Client: How does a binder grip a surface where greasy side chains lie among many acidic ones? That is the problem at this site on the HicB-like antitoxin of toxin-antitoxin system domain-containing protein from unclassified Oribacterium.

Target: MAETNIVYPVIIKKDGDTYLVYVPDFDGMTEGTSLANAIEMARDYIGLACLEFDDRKEALPKMSTAEQAKMLAKEKADDEEFAFSDGEVTYVDLNLPKYKAQVRNQSVKKNCTLPQWLSEEAEEAGINFSKVLQDGLIAILRSRA

Starting minibinder: MEEFVVEYRGRVYRAVAELRDDGLVVRVYDESGELLLRFRRVNGRIEFLGEDEPRQRRNFSLVSSKEFVLELRKIRRRLRQ

The two are predicted to dock like this:
Amino acid sequence: MAETNIVYPVIIKKDGDTYLVYVPDFDGMTEGTSLANAIEMARDYIGLACLEFDDRKEALPKMSTAEQAKMLAKEKADDEEFAFSDGEVTYVDLNLPKYKAQVRNQSVKKNCTLPQWLSEEAEEAGINFSKVLQDGLIAILRSRA
Amino acid sequence: MEEFVVEYRGRVYRAVAELRDDGLVVRVYDESGELLLRFRRVNGRIEFLGEDEPRQRRNFSLVSSKEFVLELRKIRRRLRQ
Repeated sequence: MAETNIVYPVIIKKDGDTYLVYVPDFDGMTEGTSLANAIEMARDYIGLACLEFDDRKEALPKMSTAEQAKMLAKEKADDEEFAFSDGEVTYVDLNLPKYKAQVRNQSVKKNCTLPQWLSEEAEEAGINFSKVLQDGLIAILRSRA
Repeated sequence: MEEFVVEYRGRVYRAVAELRDDGLVVRVYDESGELLLRFRRVNGRIEFLGEDEPRQRRNFSLVSSKEFVLELRKIRRRLRQ
């Protein structure tokens, strides 16, 4: 049965001041400014990639072992200038339901237009436009549930 | 300022990278020359620089593709020399 955390191997290799990350099961890459940051960015990458699979209504890739990850890197990621197959492998876990919830709660910009008098009066009153909009939308949505 | 081209899922994209004090700023164009997104990395995290960040996030898989990242690595190495 699926655990609350998903797990995937990632391969991390330093390149100058950057830690490059290859994620074999998703055939994708990210990077970090340190080993710790690279692991965090690997987790973030996996979360975002999983959301794409959810959007396409596709099953997530099967987890590879560390050995399989290096084999995949040799096959798919190694370049004449840079080889991931000799990098450091670590397993990265992620609470996907929690990650999805956090993404859904992220703020987004919305452009809107207001009558000039309303905008000016609200600004002079120190009103937080975003807060008012959020509270109003929540109230409407709750009234329709 | 450096440019490269990548093919991703059957489509061709052109990217223009400019090194600044806070890292590379990258602009990505589709085949018609339309700007799809602008981004940079801040503490490793992709920061989308356009007005429609949610729509730009749809291009996460492109800019996180192996080919795209490796081309940027080549540029980063050249600019450090």

Consultant: It has to cover nonpolar surface while leaving charges access to water or a partner. All structures and binding verdicts here are predictions, untested by experiment. Each trial mutates the binder and is compared with the reference, the best design so far.

Client: What does p.Arg41Ser do in strand 4?

Consultant: Predicted binding is essentially unchanged, so the reference stays. Arginine hydrogen-bonds to target Thr30 and forms a salt bridge with target Glu31. Serine does neither, suggesting these links are dispensable here.

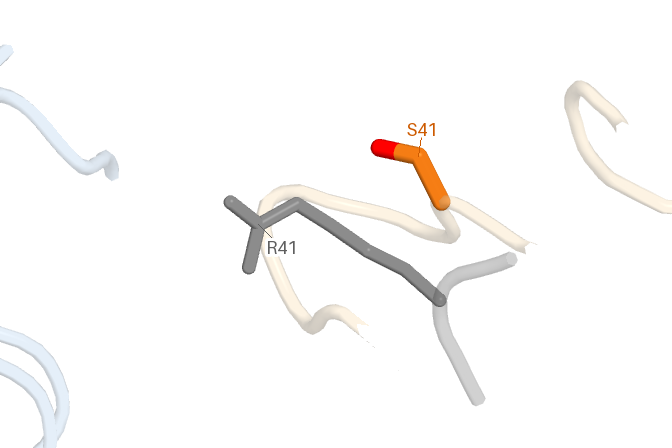
Binder p.Arg41Ser, old side chain gray and new orange, with the old binder overlaid on the new pose; target residues, otherwise blue, are too distant to appear. These views use one predicted model apiece and draw its polar contacts as dashes; only those that persist from model to model count as bonds in the text.

Client: And p.Ser64Pro in helix 1 with p.Arg77Lys in helix 2?

Consultant: Predicted affinity falls sharply, and no reliable binding arrangement emerges. Binder Ser64 pairs backbones with target Met29, while binder Arg77 bridges to target Glu81. Proline lacks an amide hydrogen and may break that pairing, though neither mutation is tested alone.

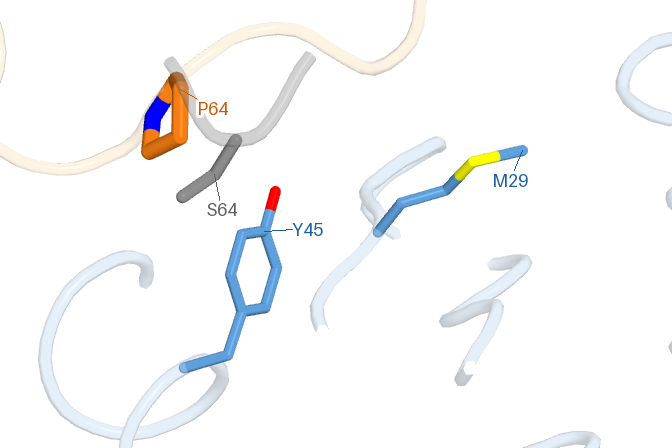
Binder p.Ser64Pro beside target Met29 and Tyr45.

Client: What about p.Arg45Trp in strand 5 with p.Val69Arg in helix 2?

Consultant: The pair ranks far lower and cannot be placed with confidence. Tryptophan cannot reproduce arginine's salt bridges to target Glu40 and Asp44, and position 69 puts a charge where valine meets target Met29. Either could be responsible.

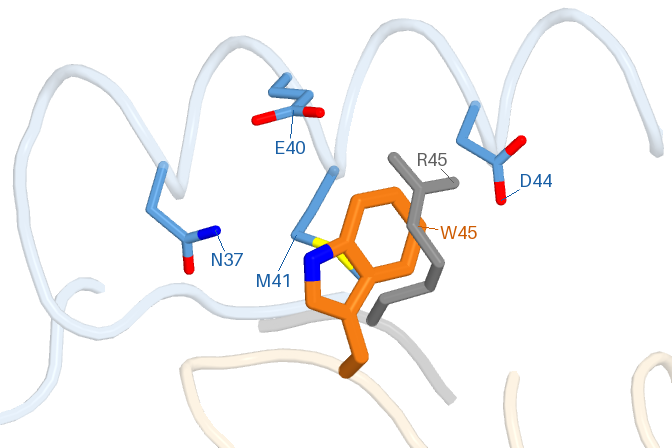
Binder p.Arg45Trp with target Asn37, Glu40, Met41 and Asp44.

Client: How does p.Ile75Val in helix 2 fare?

Consultant: It ranks higher and becomes the reference. Neither side chain holds a target contact, so the cause is unclear, although binder Arg9 no longer sits near the like-charged target Arg56.

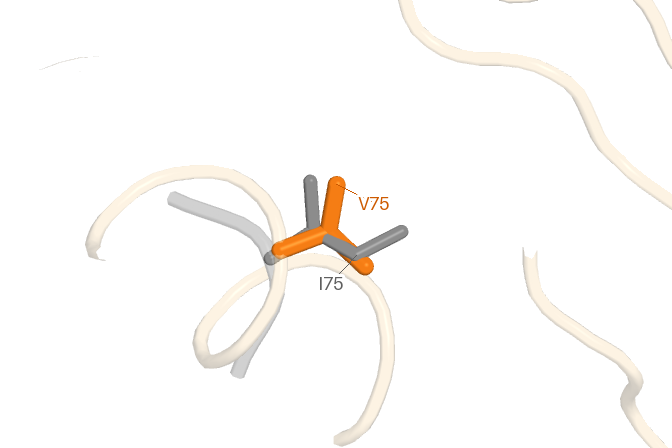
Binder p.Ile75Val, with no target residue in drawing range.

Client: And p.Val63Ile in helix 1 with p.Arg73Phe in helix 2?

Consultant: Predicted affinity rises, and both carry forward. Position 63 stays off the interface. Position 73 trades a salt bridge with target Asp15 for packing against target Met29 and Glu31, keeping target Leu20 and Phe82. This largely greasy patch may prefer a nonpolar partner.

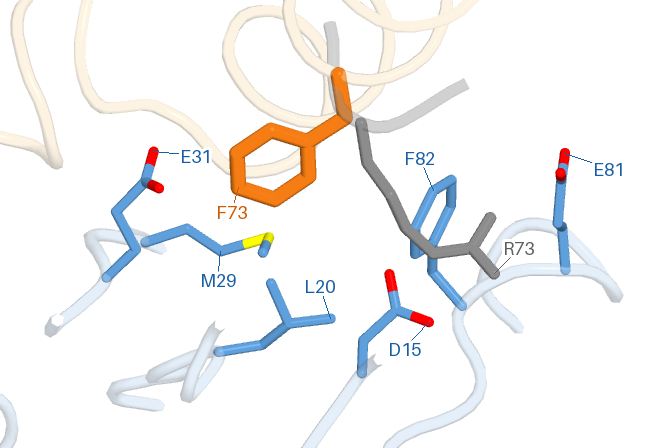
Binder p.Arg73Phe among target Asp15, Leu20, Met29, Glu31 and Phe82.

Client: What happens with p.Lys66Tyr in helix 2?

Consultant: It ranks about level, so lysine stays. Both residues lie against target Tyr22 and Met29 and share a backbone hydrogen bond with target Asp27, which may explain the tolerance.

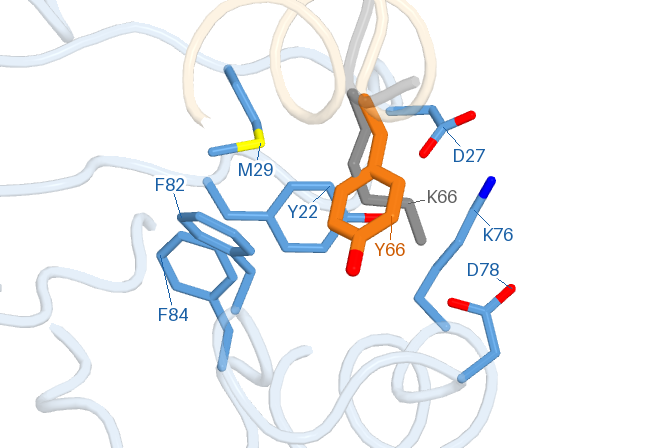
Binder p.Lys66Tyr near target Tyr22, Asp27, Met29, Lys76 and Phe84.

Client: Suppose the loop mutation p.Arg55Lys accompanies the reversal p.Phe73Arg?

Consultant: Predicted binding is reduced. The binder shifts, and its Arg73 regains target Asp15 but loses target Met29 and Glu31. Position 55 makes no lasting contact either way, which points to phenylalanine's packing outweighing the salt bridge.

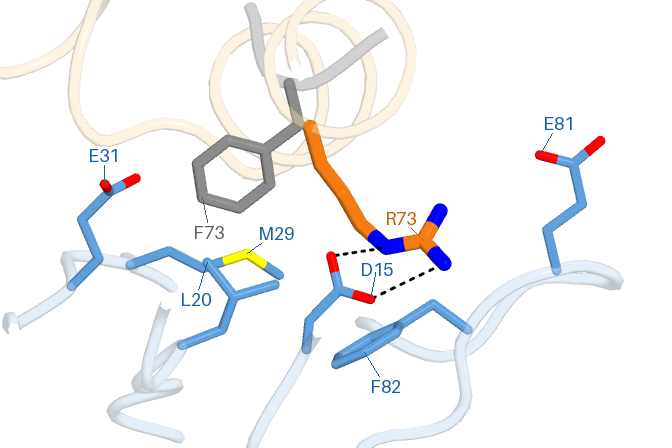
Binder p.Phe73Arg with target Asp15, Leu20, Met29, Glu31 and Phe82.

Client: What of p.Glu51Lys in a loop with p.Arg76Pro in helix 2?

Consultant: That is expected to hurt badly. Position 51 gives up only glancing contacts, but the pose moves and two salt bridges vanish: binder Arg76 to target Glu31, and binder Arg77 to target Glu81. Proline plausibly distorts the helix.

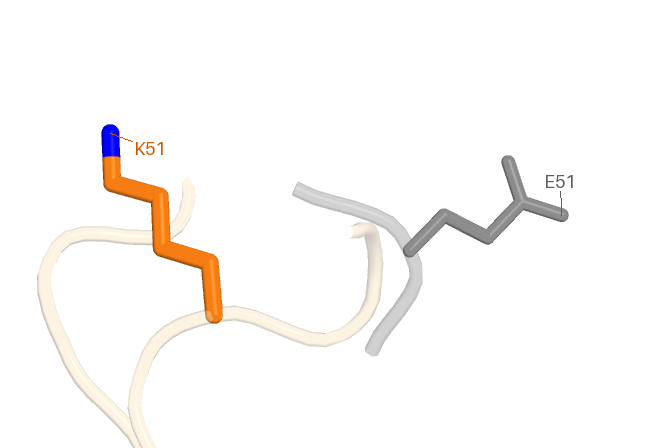
Binder p.Glu51Lys, with the old binder overlaid on the new pose and no target residue near enough to draw.

Client: And p.Gly44Phe in a loop with p.Ser61Tyr in helix 1?

Consultant: Predicted affinity falls steeply. Glycine only grazes the target, whereas phenylalanine presses against target Thr18, Glu31 and Thr33. Binder Tyr61 still hydrogen-bonds to target Glu52 but loses serine's backbone bond to it. Loop crowding is one possible cause.

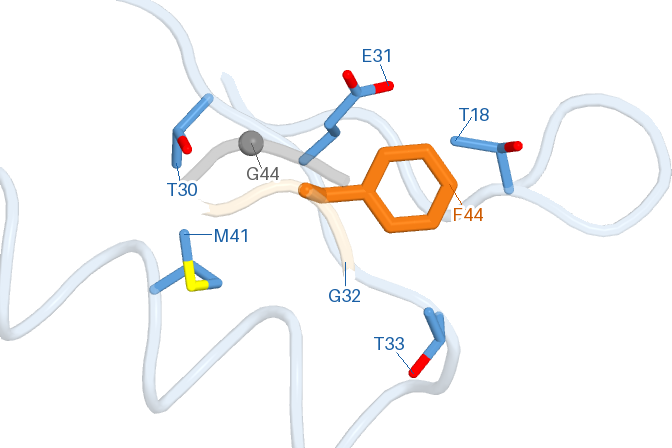
Binder p.Gly44Phe beside target Thr18, Glu31 and Thr33.

Client: How about p.Arg58Ala in helix 1 with p.Phe73Leu?

Consultant: Predicted binding is improved, making this the reference. Position 58 still just brushes target Glu52, while leucine keeps target Leu20 and Phe82 with less bulk. Binder Arg57 gains packing on target Leu51, and binder Lys66 a salt bridge to target Asp27. The helices may seat better, but the credit cannot be divided.

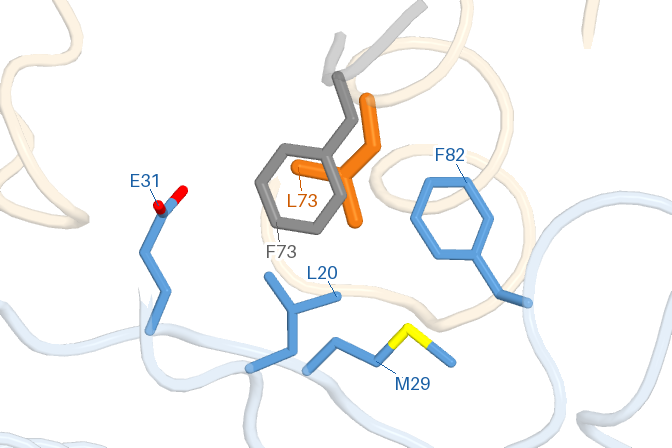
Binder p.Phe73Leu among target Leu20, Met29, Glu31 and Phe82.

Client: What does p.Leu73Tyr do alone?

Consultant: It is expected to reduce affinity greatly. Tyrosine keeps leucine's partners, reaches target Thr18 and hydrogen-bonds to target Asp15, so the contacts alone do not explain it. Accommodating a larger, more polar group may cost more than those bonds repay.

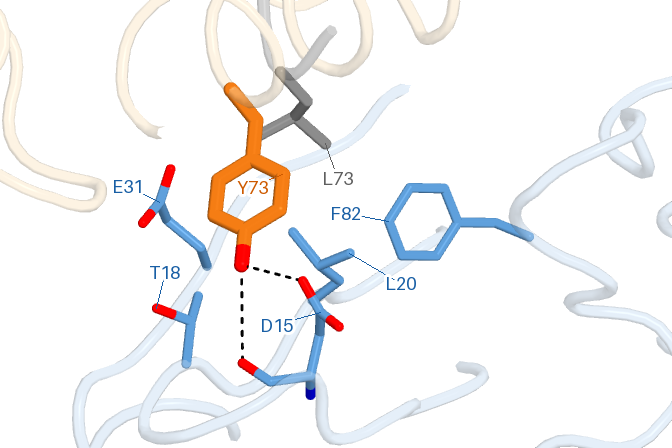
Binder p.Leu73Tyr with target Asp15, Thr18, Leu20 and Phe82.

Client: And p.Gly44Thr in the loop?

Consultant: It ranks much lower, despite replacing glycine's faint contacts with packing on target Glu31, Gly32 and Thr33 and a hydrogen bond to target Asn37. The loop probably needs glycine's small size or backbone freedom.

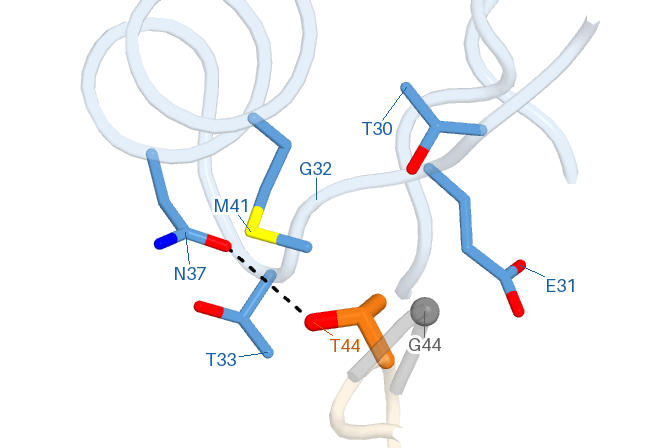
Binder p.Gly44Thr near target Glu31, Gly32, Thr33 and Asn37.

Client: What about p.Gly44Asn with p.Arg77Met?

Consultant: Predicted binding is strongly reduced. Asparagine rests on target Met41. Methionine keeps arginine's contact with target Phe82 but forfeits its salt bridges to target Asp15 and Glu81. Losing either the glycine or the charge could matter.

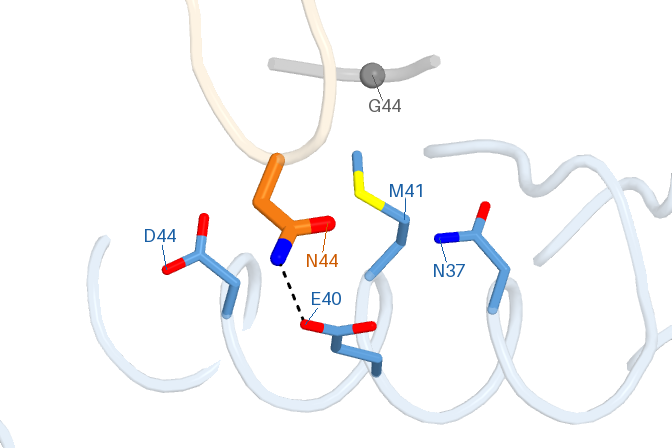
Binder p.Gly44Asn with target Asn37, Glu40, Met41 and Asp44, the old binder overlaid on the new pose.

Client: How do the loop mutations p.Arg9Gln and p.Asp52Ile fare?

Consultant: Predicted affinity holds roughly steady, and neither is kept. Glutamine sheds both a salt bridge to target Glu52 and a likely repulsion from target Arg56, which may cancel. Binder position 52 has no stable partner before or after.

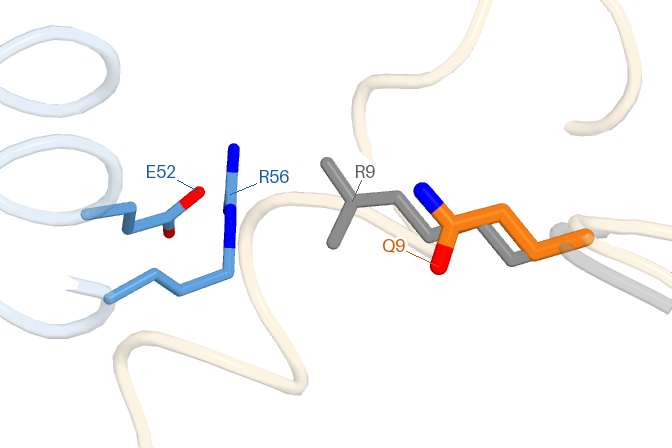
Binder p.Arg9Gln with target Glu52 and Arg56.

Client: And p.Arg57Phe in helix 1 with p.Arg76Tyr?

Consultant: This trial ranks lower. Phenylalanine retains packing on target Leu51 but loses the salt bridge to target Asp55, and tyrosine loses the one to target Glu31. Aromatic rings seem poor substitutes for at least one of these charges.

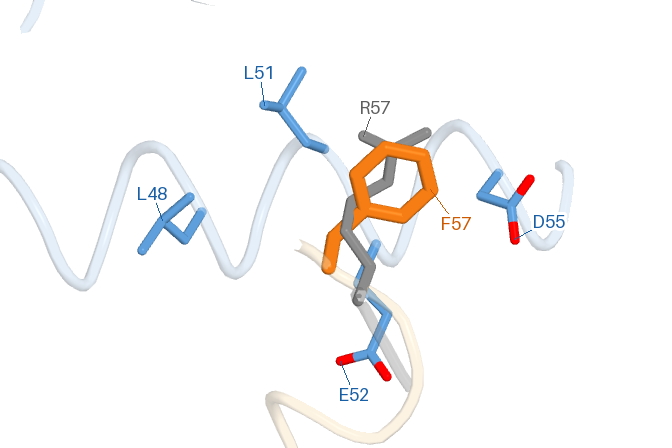
Binder p.Arg57Phe beside target Leu48, Leu51, Glu52 and Asp55.

Client: What follows from p.Arg41Asn with p.Leu73Met?

Consultant: Predicted affinity falls a long way. Asparagine lets go of target Glu31, and methionine keeps target Leu20 but exchanges target Phe82 for Thr18. Serine's neutrality at 41 casts suspicion on methionine, although that involves a different substitution and reference.

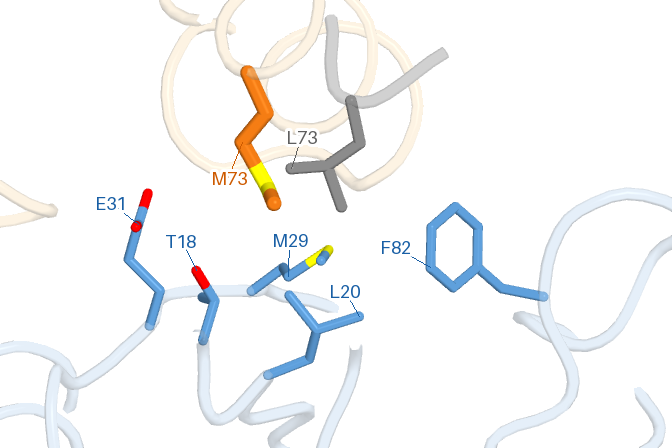
Binder p.Leu73Met among target Thr18, Leu20 and Phe82.

Client: What about p.Arg57Tyr with p.Arg77Ala?

Consultant: Together they are expected to hurt. The binder repositions, tyrosine lies against target Leu51, Glu52 and Val103, and alanine finds no partner. Salt bridges to target Asp55, Asp15 and Glu81 disappear, a likely cause.

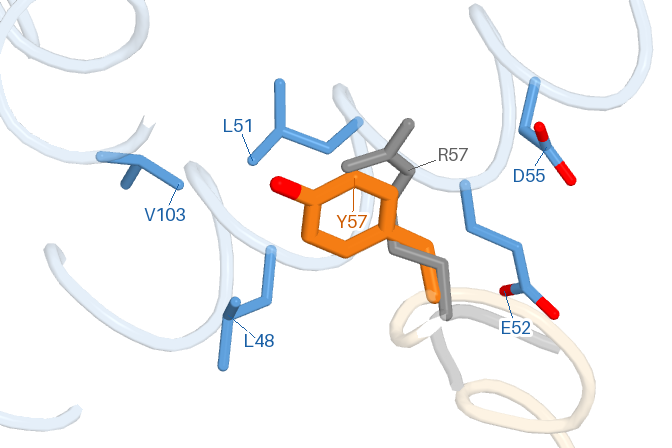
Binder p.Arg57Tyr near target Leu51, Glu52, Asp55 and Val103.

Client: And p.Asp52Ile with p.Arg76Glu?

Consultant: Predicted binding is greatly reduced. Binder position 52 remains out of contact, while glutamate abolishes the salt bridge to target Glu31 and may repel it. Since p.Asp52Ile also appears in a neutral trial, the charge reversal is the likelier cause.

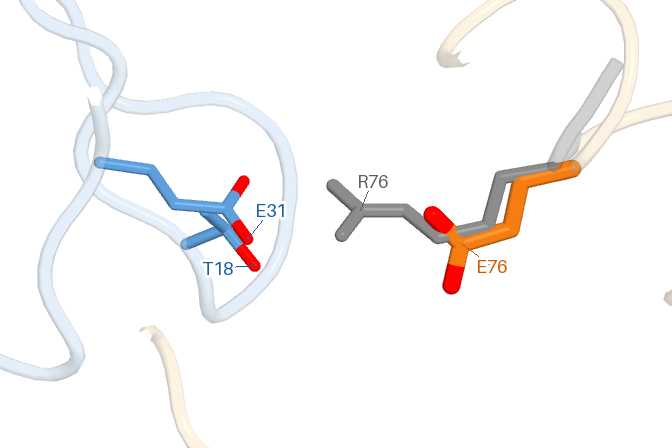
Binder p.Arg76Glu with target Thr18 and Glu31.

Client: Which design is best overall?

Consultant: The one carrying p.Arg58Ala, p.Val63Ile, p.Arg73Leu and p.Ile75Val. It ranks far higher than the start, with a confidently predicted interface.

Its sequence: MEEFVVEYRGRVYRAVAELRDDGLVVRVYDESGELLLRFRRVNGRIEFLGEDEPRQRANFSLISSKEFVLELLKVRRRLRQ

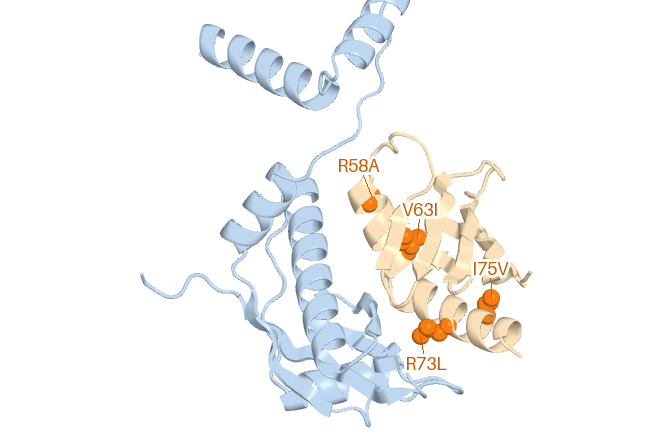
The final complex, target pale blue and binder pale orange, with side chains that differ from the start as orange spheres.

Client: So what does this target want from a binder?

Consultant: The predictions favor nonpolar packing bordered by positive charges. At binder position 73, against target Leu20 and Phe82, designs with leucine do best, followed by phenylalanine over arginine. Binder Phe60 covers target Tyr45 and Leu48, and binder Val69 and Leu70 cover target Met29, though no trial isolates these. Binder Ser64 and Lys66 add backbone pairing with target Met29 and Asp27.

Around them, paired mutations suggest keeping arginine at binder positions 57, 76 and 77, facing target Asp55, Glu31 and the Asp15 and Glu81 pair respectively. The predictions also favor retaining glycine at 44 and avoiding tyrosine at 73, acid at 76 and proline in the contacting helices. Extra contacts alone do not ensure higher predicted affinity.